The binder covers a patch of a PepSY domain-containing protein from Lentisphaerota, formed by the N-terminal loop, the helix that follows it and a loop near the C-terminus. It is an antibody Fv, and its residues are marked heavy or light and numbered sequentially along each chain.

Target sequence: MDQKGIPSDIVRKLMSEYAKCHLSEVDIRPERPSNCNTYLPTLEPCWYVYVPWGDGKIALRSSRVIIMSKATGKILYEGGAGDEG

Starting design: VH: EVQLQESGPSLVKPSQTLSLTCSVTGDSRTQAIWSWIRKFPGNKLEYMGYITFLGSATYHPSLKSRISITRDTSKNQHYLQLSSVTTEDTATYYCANYNLDYWGEGTLVTVSA VL: DIVLTQSPATLSVTPGDSVSLSCRASQSVGTNLHWYQQKSHESPRLLIKYASELESGIPSRFSGSGSGTDFTLSINSVETEDFGMYFCQQGDKLPKTFGGGTKLEIK

This is the structural model for those sequences.
């Protein structure tokens, strides 16, 4: 149950629209996954939103993650998750 | 810090469209979703809807046929339009962020013949 | 819509009294219940978020408790600047809704 901040159903719709992908392709995590290795200088609670790259160009890359403030909905980071070891 | 200010006509005739502007100053980049709320005489508060940074708006079901929320990012402004107003739309109108911790000063709109 | 019922409608107290304001939701909102103060000719001011979290800058004499359907705002030793309207607001389900308010007035 999403108790605080912008709820995940709003985030899913918003991120599907932002990343131009299907709702089913939006993978929302309520906590930083252990293999998400991006630098993020904030302590605030975030949604970790995994979406397709959609461009097909990079041969080797980690998952695409969008990190969004739960409180404000601002995108604080978007890019590779650093999960490609 | 974010500051919000509502502006627009204070008197609107029945059947006309109420149009208000919310001007955002300060560090507006800290907020992605903006809300409109109104307070009727008698202290009843009603959440009217919100707009996201992508321009998509979501409305209270009772207002959906008459309400439009839009934005102009270049001006840091959001707009409320409420069509076909009646005296029952007389209220103080506020803009706010999504979580409702930053509020504008409010503007009283009276609907009267 | 989730209906929030606040009681009492009016509280008449003397400065220094301690008071509790009630907000009851028509269905569970978890802890997604927030408290606001609104003085005459001012916009609402957030006091308590998520049932019990004191907003930055709000005096510690304010506190909140509850979960589910029953919530309480407490003011320990009311000061003269505390008189005004108090509203609860739920954010668990759209549309967001507000209670009808409690007026805190000087006796």
């Amino acid at each position: 149950m999403d108790q605080k901040g912008i709820p995940s159903d709003i985030v899913r719709k918003l991120m599907s629209e932002y990343a131009k992908c299907h709702l089913s392709e939006v993978d929302i995590r309520p906590e930083r996954p252990s293999n998400c290795n991006t630098y993020l200088p904030t302590l605030e609670p975030c949604w970790y939103v995994y979406v397709p790259w959609g461009d097909g160009k990079i041969a080797l890359r980690s998952s695409r993650v969008i990190i969004m403030s739960k409180a404000t909905g601002k995108i604080l980071y978007e890019g590779g998750a650093g999960d490609e070891g | 810090e974010v500051q919000l200010q509502e502006s627009g006509p204070s008197l609107v005739k029945p059947s006309q469209t109420l149009s208000l502007t919310c001007s955002v100053t300060g560090d507006s980049r800290t907020q992605a979703i903006w809300s409109w709320i109104r307070k009727f005489p008698g202290n009843k508060l009603e959440y009217m809807g919100y707009i996201t940074f992508l321009g998509s708006a979501t409305y209270h079901p009772s207002l959906k046929s008459r309400i439009s929320i839009t934005r102009d990012t270049s001006k840091n402004q959001h707009y409320l339009q409420l069509s076909s107003v009646t005296t029952e739309d007389t209220a103080t109108y506020y803009c706010a962020n999504y979580n409702l911790d930053y509020w504008g000063e409010g503007t009283l709109v009276t609907v009267s013949a | 819509d989730i209906v929030l019922t606040q009681s009492p409608a009016t509280l008449s107290v003397t400065p220094g009294d301690s008071v509790s304001l009630s907000c009851r939701a028509s269905q569970s909102v978890g802890t997604n219940l927030h408290w606001y103060q609104q003085k005459s000719h001012e916009s609402p001011r957030l006091l308590i978020k998520y049932a019990s979290e004191l907003e930055s800058g709000i005096p510690s004499r304010f506190s909140g408790s509850g979960s589910g359907t029953d919530f309480t705002l407490s003011i320990n030793s009311v000061e003269t600047e505390d008189f005004g309207m108090y509203f609860c607001q739920q954010g668990d389900k759209l549309p967001k809704t507000f209670g009808g308010g409690t007026k805190l007035e000087i006796k």

All structures and outcomes here come from computational prediction, and none is measured. Each design is compared with the parent, the best design up to that point.

Problem: Would you expect heavy T30M, L54H and Y98F to destabilise the complex?

Solution: Yes, it is likely destabilised severely. In the parent, heavy T30 makes a backbone hydrogen bond to target T72, heavy L54 rests on target L14, E17 and Y18, and heavy Y98 covers target I6, P7 and I10. The variant has no reliable placement, so blame cannot be assigned.

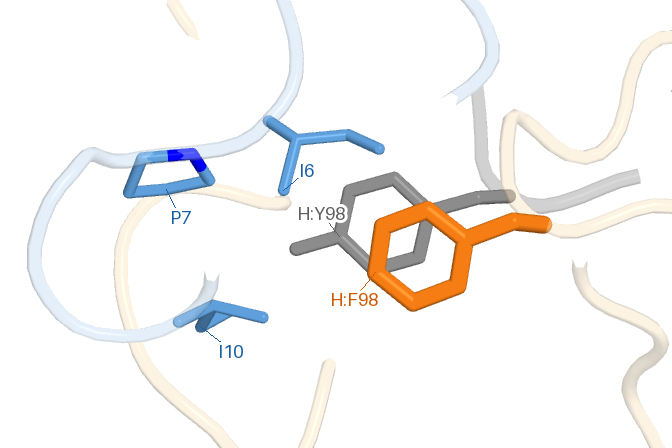
Heavy Y98F beside target I6, P7 and I10, with the old side chain gray, the new one orange and target residues blue. Throughout, dashed lines are the polar contacts of just the one model drawn; the discussion ignores those that don't recur across predictions.

Problem: With heavy Q31P, I33L and L54V, would the binder lose its grip?

Solution: No, its predicted grip tightens, and this becomes the parent. Heavy L33 still meets target I6, and the shorter heavy V54 keeps target L14, E17 and Y18. Heavy P31 only grazes target T72, where glutamine packed, and heavy T30 loses its bond there, but heavy F53 gains target M68. Better seating of that ring may explain the improvement, though no single mutation can claim it.

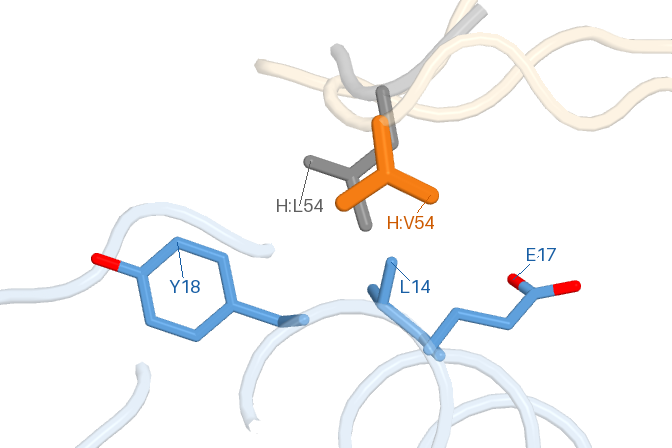
Heavy L54V with target L14, E17 and Y18.

Problem: Would heavy F53Y, heavy V54I and light L94R be worth keeping?

Solution: No, predicted binding declines sharply. The binder shifts, and heavy Y53 merely brushes target L14, where phenylalanine engaged L14, Y18, M68 and I75. Heavy I54 leaves the helix, and light R94 loses leucine's faint contact with target I10. The added hydroxyl may suit that hydrophobic patch poorly, but the other mutations could contribute.

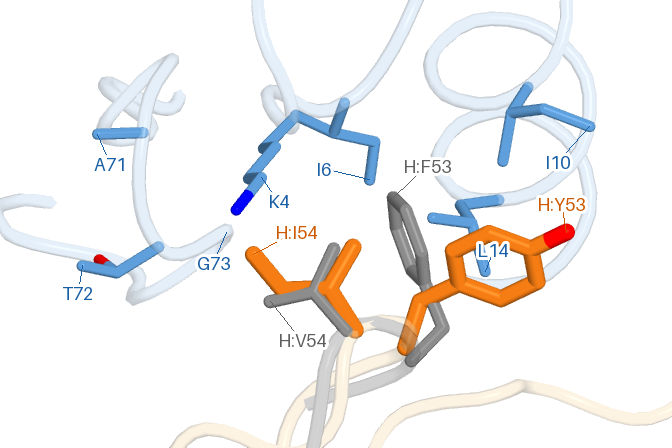
Heavy F53Y and V54I in superposed designs, with target residues including I6, I10 and L14.

Problem: How would you describe the impact of heavy Y98L on binding?

Solution: Positive, most likely, and it is carried forward. Leucine gives up target P7 but keeps I6 and I10, while heavy L33 gains target L14 and G73. A smaller aliphatic side chain may let the neighbouring loop settle closer to this nonpolar surface.

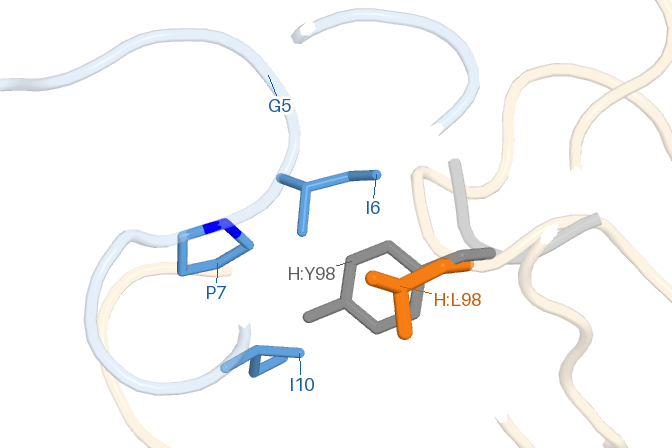
Heavy Y98L with target G5, I6, P7 and I10.

Problem: How does a design with heavy T52S, light G30D and light T31S compare with the parent?

Solution: It probably underperforms by a wide margin. Each serine lacks threonine's methyl group: heavy S52 scarcely reaches target L14, and light S31 loses the hydrogen bond to target D2. Light D30 brings a negative charge near that same aspartate, where glycine made no lasting contact. Heavy L33 also loses target I6. Thinner packing and charge repulsion are both plausible causes.

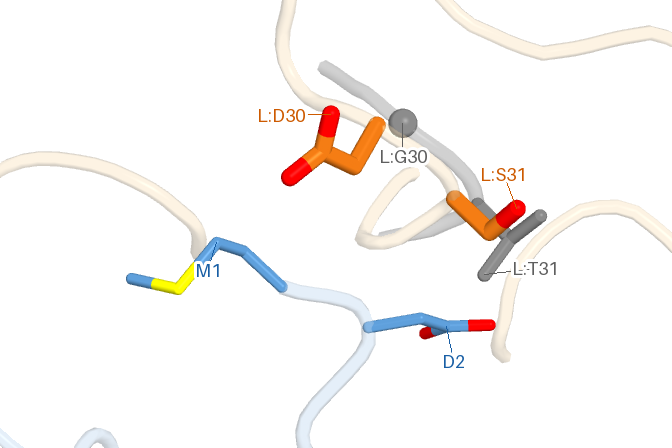
Light T31S and G30D with target M1 and D2.

Problem: Would you expect heavy N99L to destabilise the complex?

Solution: No, stability likely stays about the same, and the parent stands. Asparagine lies against target G5, and leucine extends that contact to I6 and A71. Heavy L33 loses target G73, however, so the extra packing may be offset.

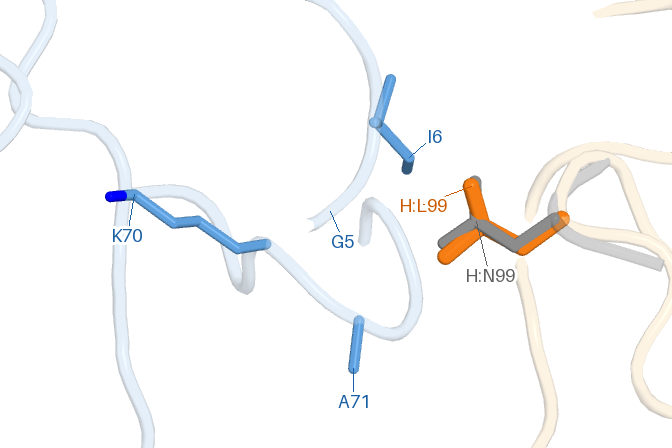
Heavy N99L with target G5, I6, K70 and A71.

Problem: If the heavy D101T variant were made, would it lose its grip?

Solution: No, its predicted grip is essentially unchanged, and it is not adopted. Neither side chain holds a contact with the target, which may be why removing the charge matters little. Heavy L33 again loses target G73.

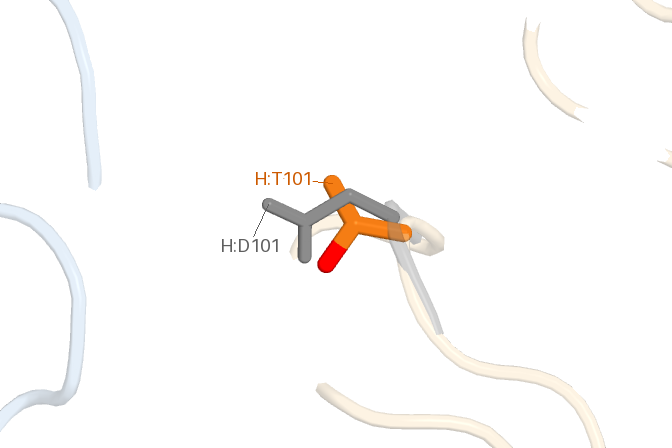
Heavy D101T, with no target residue near enough to draw.

Problem: Would heavy N99L, heavy D101T and light D92Y be worth keeping together?

Solution: Yes, predicted binding improves, and all three enter the parent. Heavy L99 again adds target I6 and A71 to G5, while heavy L33 loses target G73. Heavy 101 and light 92 have no lasting target contact before or after. Each heavy mutation was neutral alone, so the gain may come from light D92Y or from the combination; the contacts do not explain it.

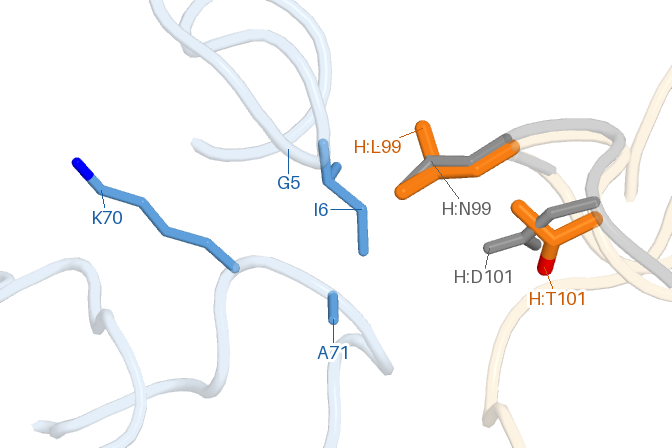
Heavy N99L and D101T with target G5, I6, K70 and A71.

Problem: What impact does heavy S28G have on binding?

Solution: Negligible, most likely, so serine stays. This CDR-H1 position hydrogen-bonds to target K74 through its backbone, which glycine does too. The side chain appears dispensable.

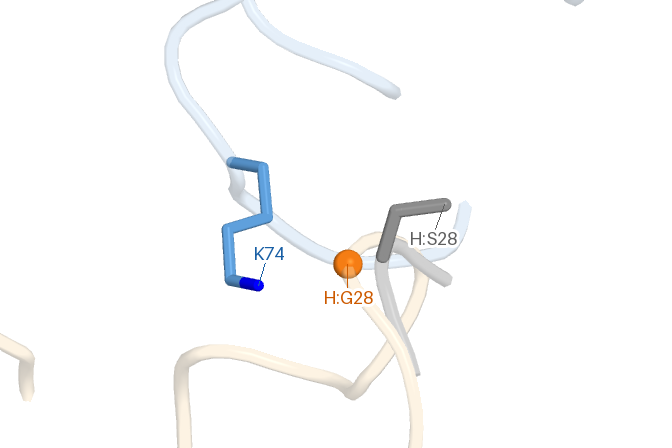
Heavy S28G with target K74.

Problem: How does heavy F53S fare against the parent?

Solution: It probably underperforms badly. Phenylalanine spans target L14, Y18, M68 and I75, whereas serine only skims L14, and heavy L33 loses that leucine too. A small polar side chain presumably leaves this hydrophobic patch unfilled. Because the mutation is alone, it directly shows the ring's importance in the prediction.

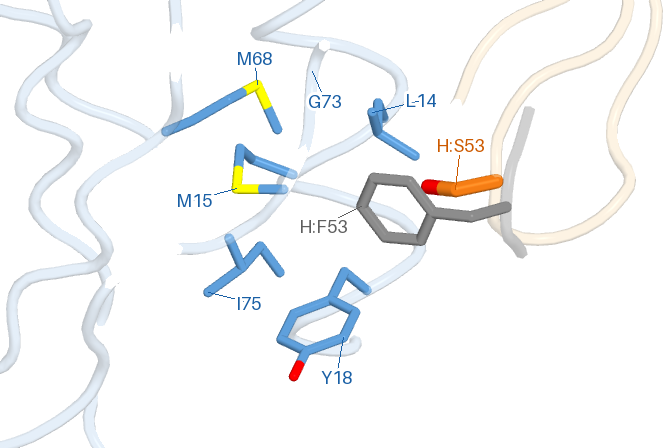
Heavy F53S with target residues including L14, Y18, M68 and I75.

Problem: Would you expect heavy P31L, light G91W and light Y92V to destabilise the complex?

Solution: Yes, it is likely much less stable. Heavy 31 still only grazes target T72, and light 92 remains out of contact. Light W91 reaches target P7 and I10, which glycine did not, and heavy A32 gains target G73. Yet heavy L33 loses target I6, and heavy T30 loses its backbone bond to target K74. The bulky tryptophan may win its contacts by displacing others, though it is not tested alone.

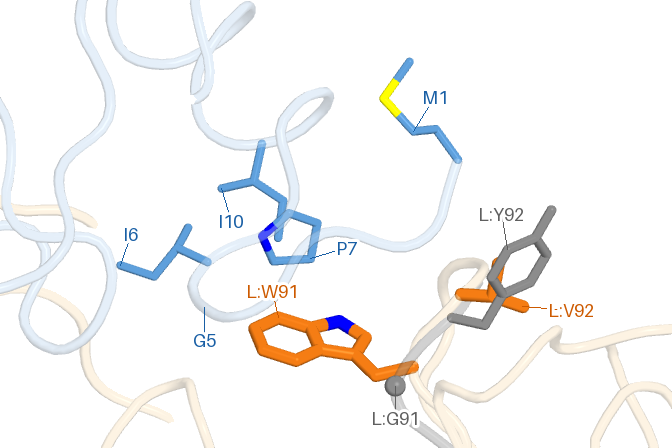
Light G91W and Y92V with target residues including I6, P7 and I10.

Problem: Would the light Y92F variant lose its grip?

Solution: No, its expected grip stays about the same, and tyrosine is retained. Neither ring makes a persistent target contact, and the hydroxyl seems to add little.

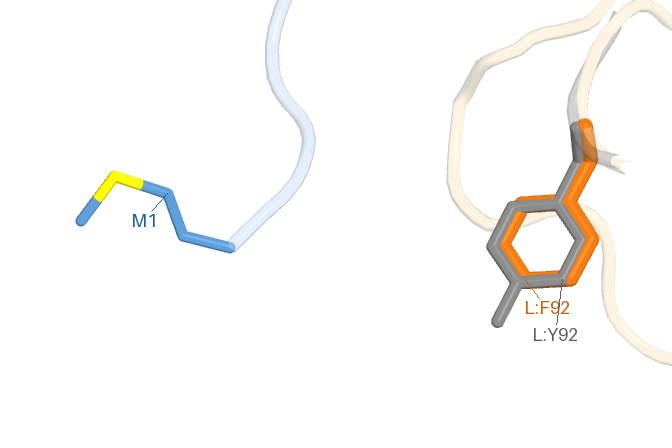
Light Y92F with target M1.

Problem: Would heavy F53Y, light Y50K and light G91N be worth adopting?

Solution: No, predicted binding falls steeply, and no dependable binding arrangement emerges. In the parent, light Y50 lies against target K4 and hydrogen-bonds to the backbone of target G5; a lysine there could repel K4. Heavy Y53 again brings a hydroxyl to the hydrophobic patch, and light N91 enlarges a glycine that has no regular contact. Their effects cannot be separated.

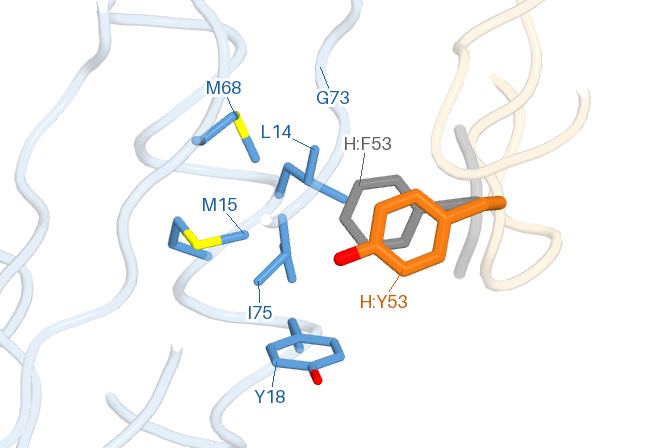
Heavy F53Y in superposed designs, with target residues including L14, Y18, M68 and I75.

Problem: How would you describe the impact of heavy D27S, heavy T52Q and light Y92P?

Solution: Strongly negative, most likely, with the binder's position left uncertain. In the parent, heavy D27 brushes target K74, heavy T52 sits against target L14, and light Y92 has no steady partner. A long polar glutamine may fit poorly beside L14, or proline may distort CDR-L3, but neither idea is tested separately.

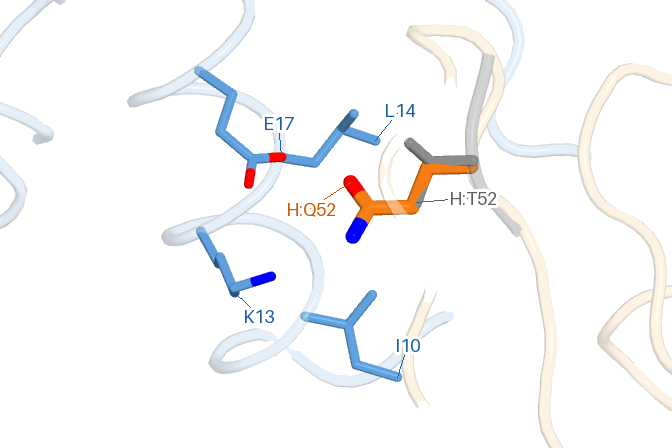
Heavy T52Q in superposed designs, with target I10, K13, L14 and E17.

Problem: How does a design with heavy Y50Q, heavy S56G and light Y92D compare with the parent?

Solution: It probably falls far short, and it cannot be placed with confidence. The mutations remove the heavy Y50 ring covering target I10 and the heavy S56 hydroxyl bonded to target E17, while restoring aspartate at the noncontacting light 92. Losing two holds on the helix is a plausible cause.

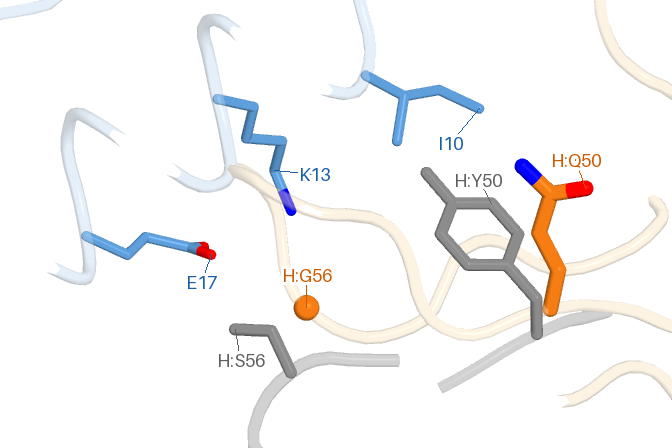
Heavy S56G and Y50Q in superposed designs, with target I10, K13 and E17.

Problem: Would you expect heavy L33Y, light Y50F and light G91V to destabilise the complex?

Solution: Yes, it is likely destabilised greatly, leaving no trustworthy model of the contacts. Tyrosine may be too large where heavy L33 fits against target I6 and L14. Light F50 lacks the hydroxyl available for bonding to target G5, and light V91 adds bulk where glycine had no lasting contact. Any of these could be responsible.

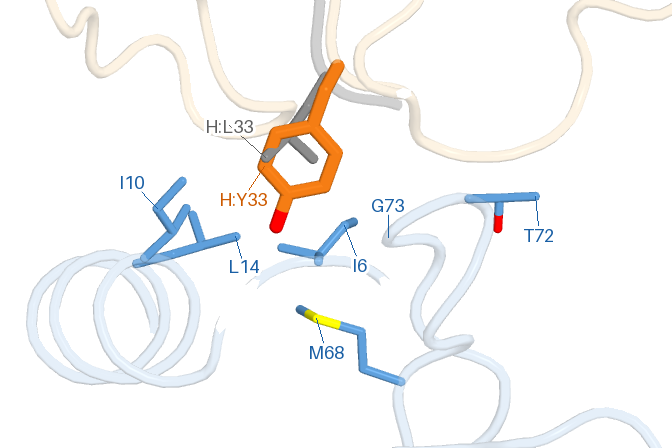
Heavy L33Y in superposed designs, with target residues including I6, I10 and L14.

The best design overall carries heavy Q31P, I33L, L54V, Y98L, N99L and D101T, plus light D92Y. It is predicted to bind far better than the start, with a confidently modelled interface.

Final design: VH: EVQLQESGPSLVKPSQTLSLTCSVTGDSRTPALWSWIRKFPGNKLEYMGYITFVGSATYHPSLKSRISITRDTSKNQHYLQLSSVTTEDTATYYCANLLLTYWGEGTLVTVSA VL: DIVLTQSPATLSVTPGDSVSLSCRASQSVGTNLHWYQQKSHESPRLLIKYASELESGIPSRFSGSGSGTDFTLSINSVETEDFGMYFCQQGYKLPKTFGGGTKLEIK

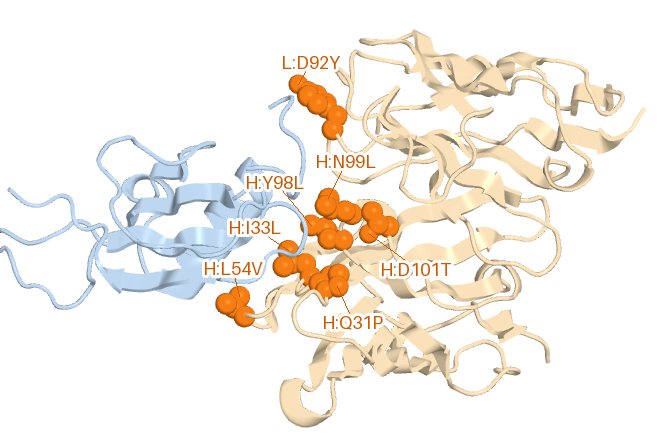
The final complex, with the target pale blue, the binder pale orange and side chains that differ from the start as orange spheres.

The predictions favor close-fitting hydrophobic cover for this target. Phenylalanine at heavy 53, against target L14, Y18, M68 and I75, has the clearest support. Leucine at heavy 98 suits target I6 and I10 better than tyrosine does. Around them, the favored design uses leucines at heavy 33 and 99 against target I6, heavy Y50 over target I10, and compact heavy T52 and V54 beside target L14.

Polar contacts line the edges. The CDR-H1 backbone bonds to target T72 and K74, heavy S56 to target E17, light T31 to target D2 and light Y50 to the backbone of target G5, while light E53 forms a salt bridge with target K4.

The predictions argue most directly against a small polar residue at heavy 53. With less certainty, since these mutations come only in groups, they also discourage tyrosine at heavy 33 or 53, enlarging light G91, replacing heavy T52 or either chain's Y50, and placing like charges beside target D2 or K4. Extra contacts are not enough in themselves: the predictions favor additions that leave the hydrophobic core seated.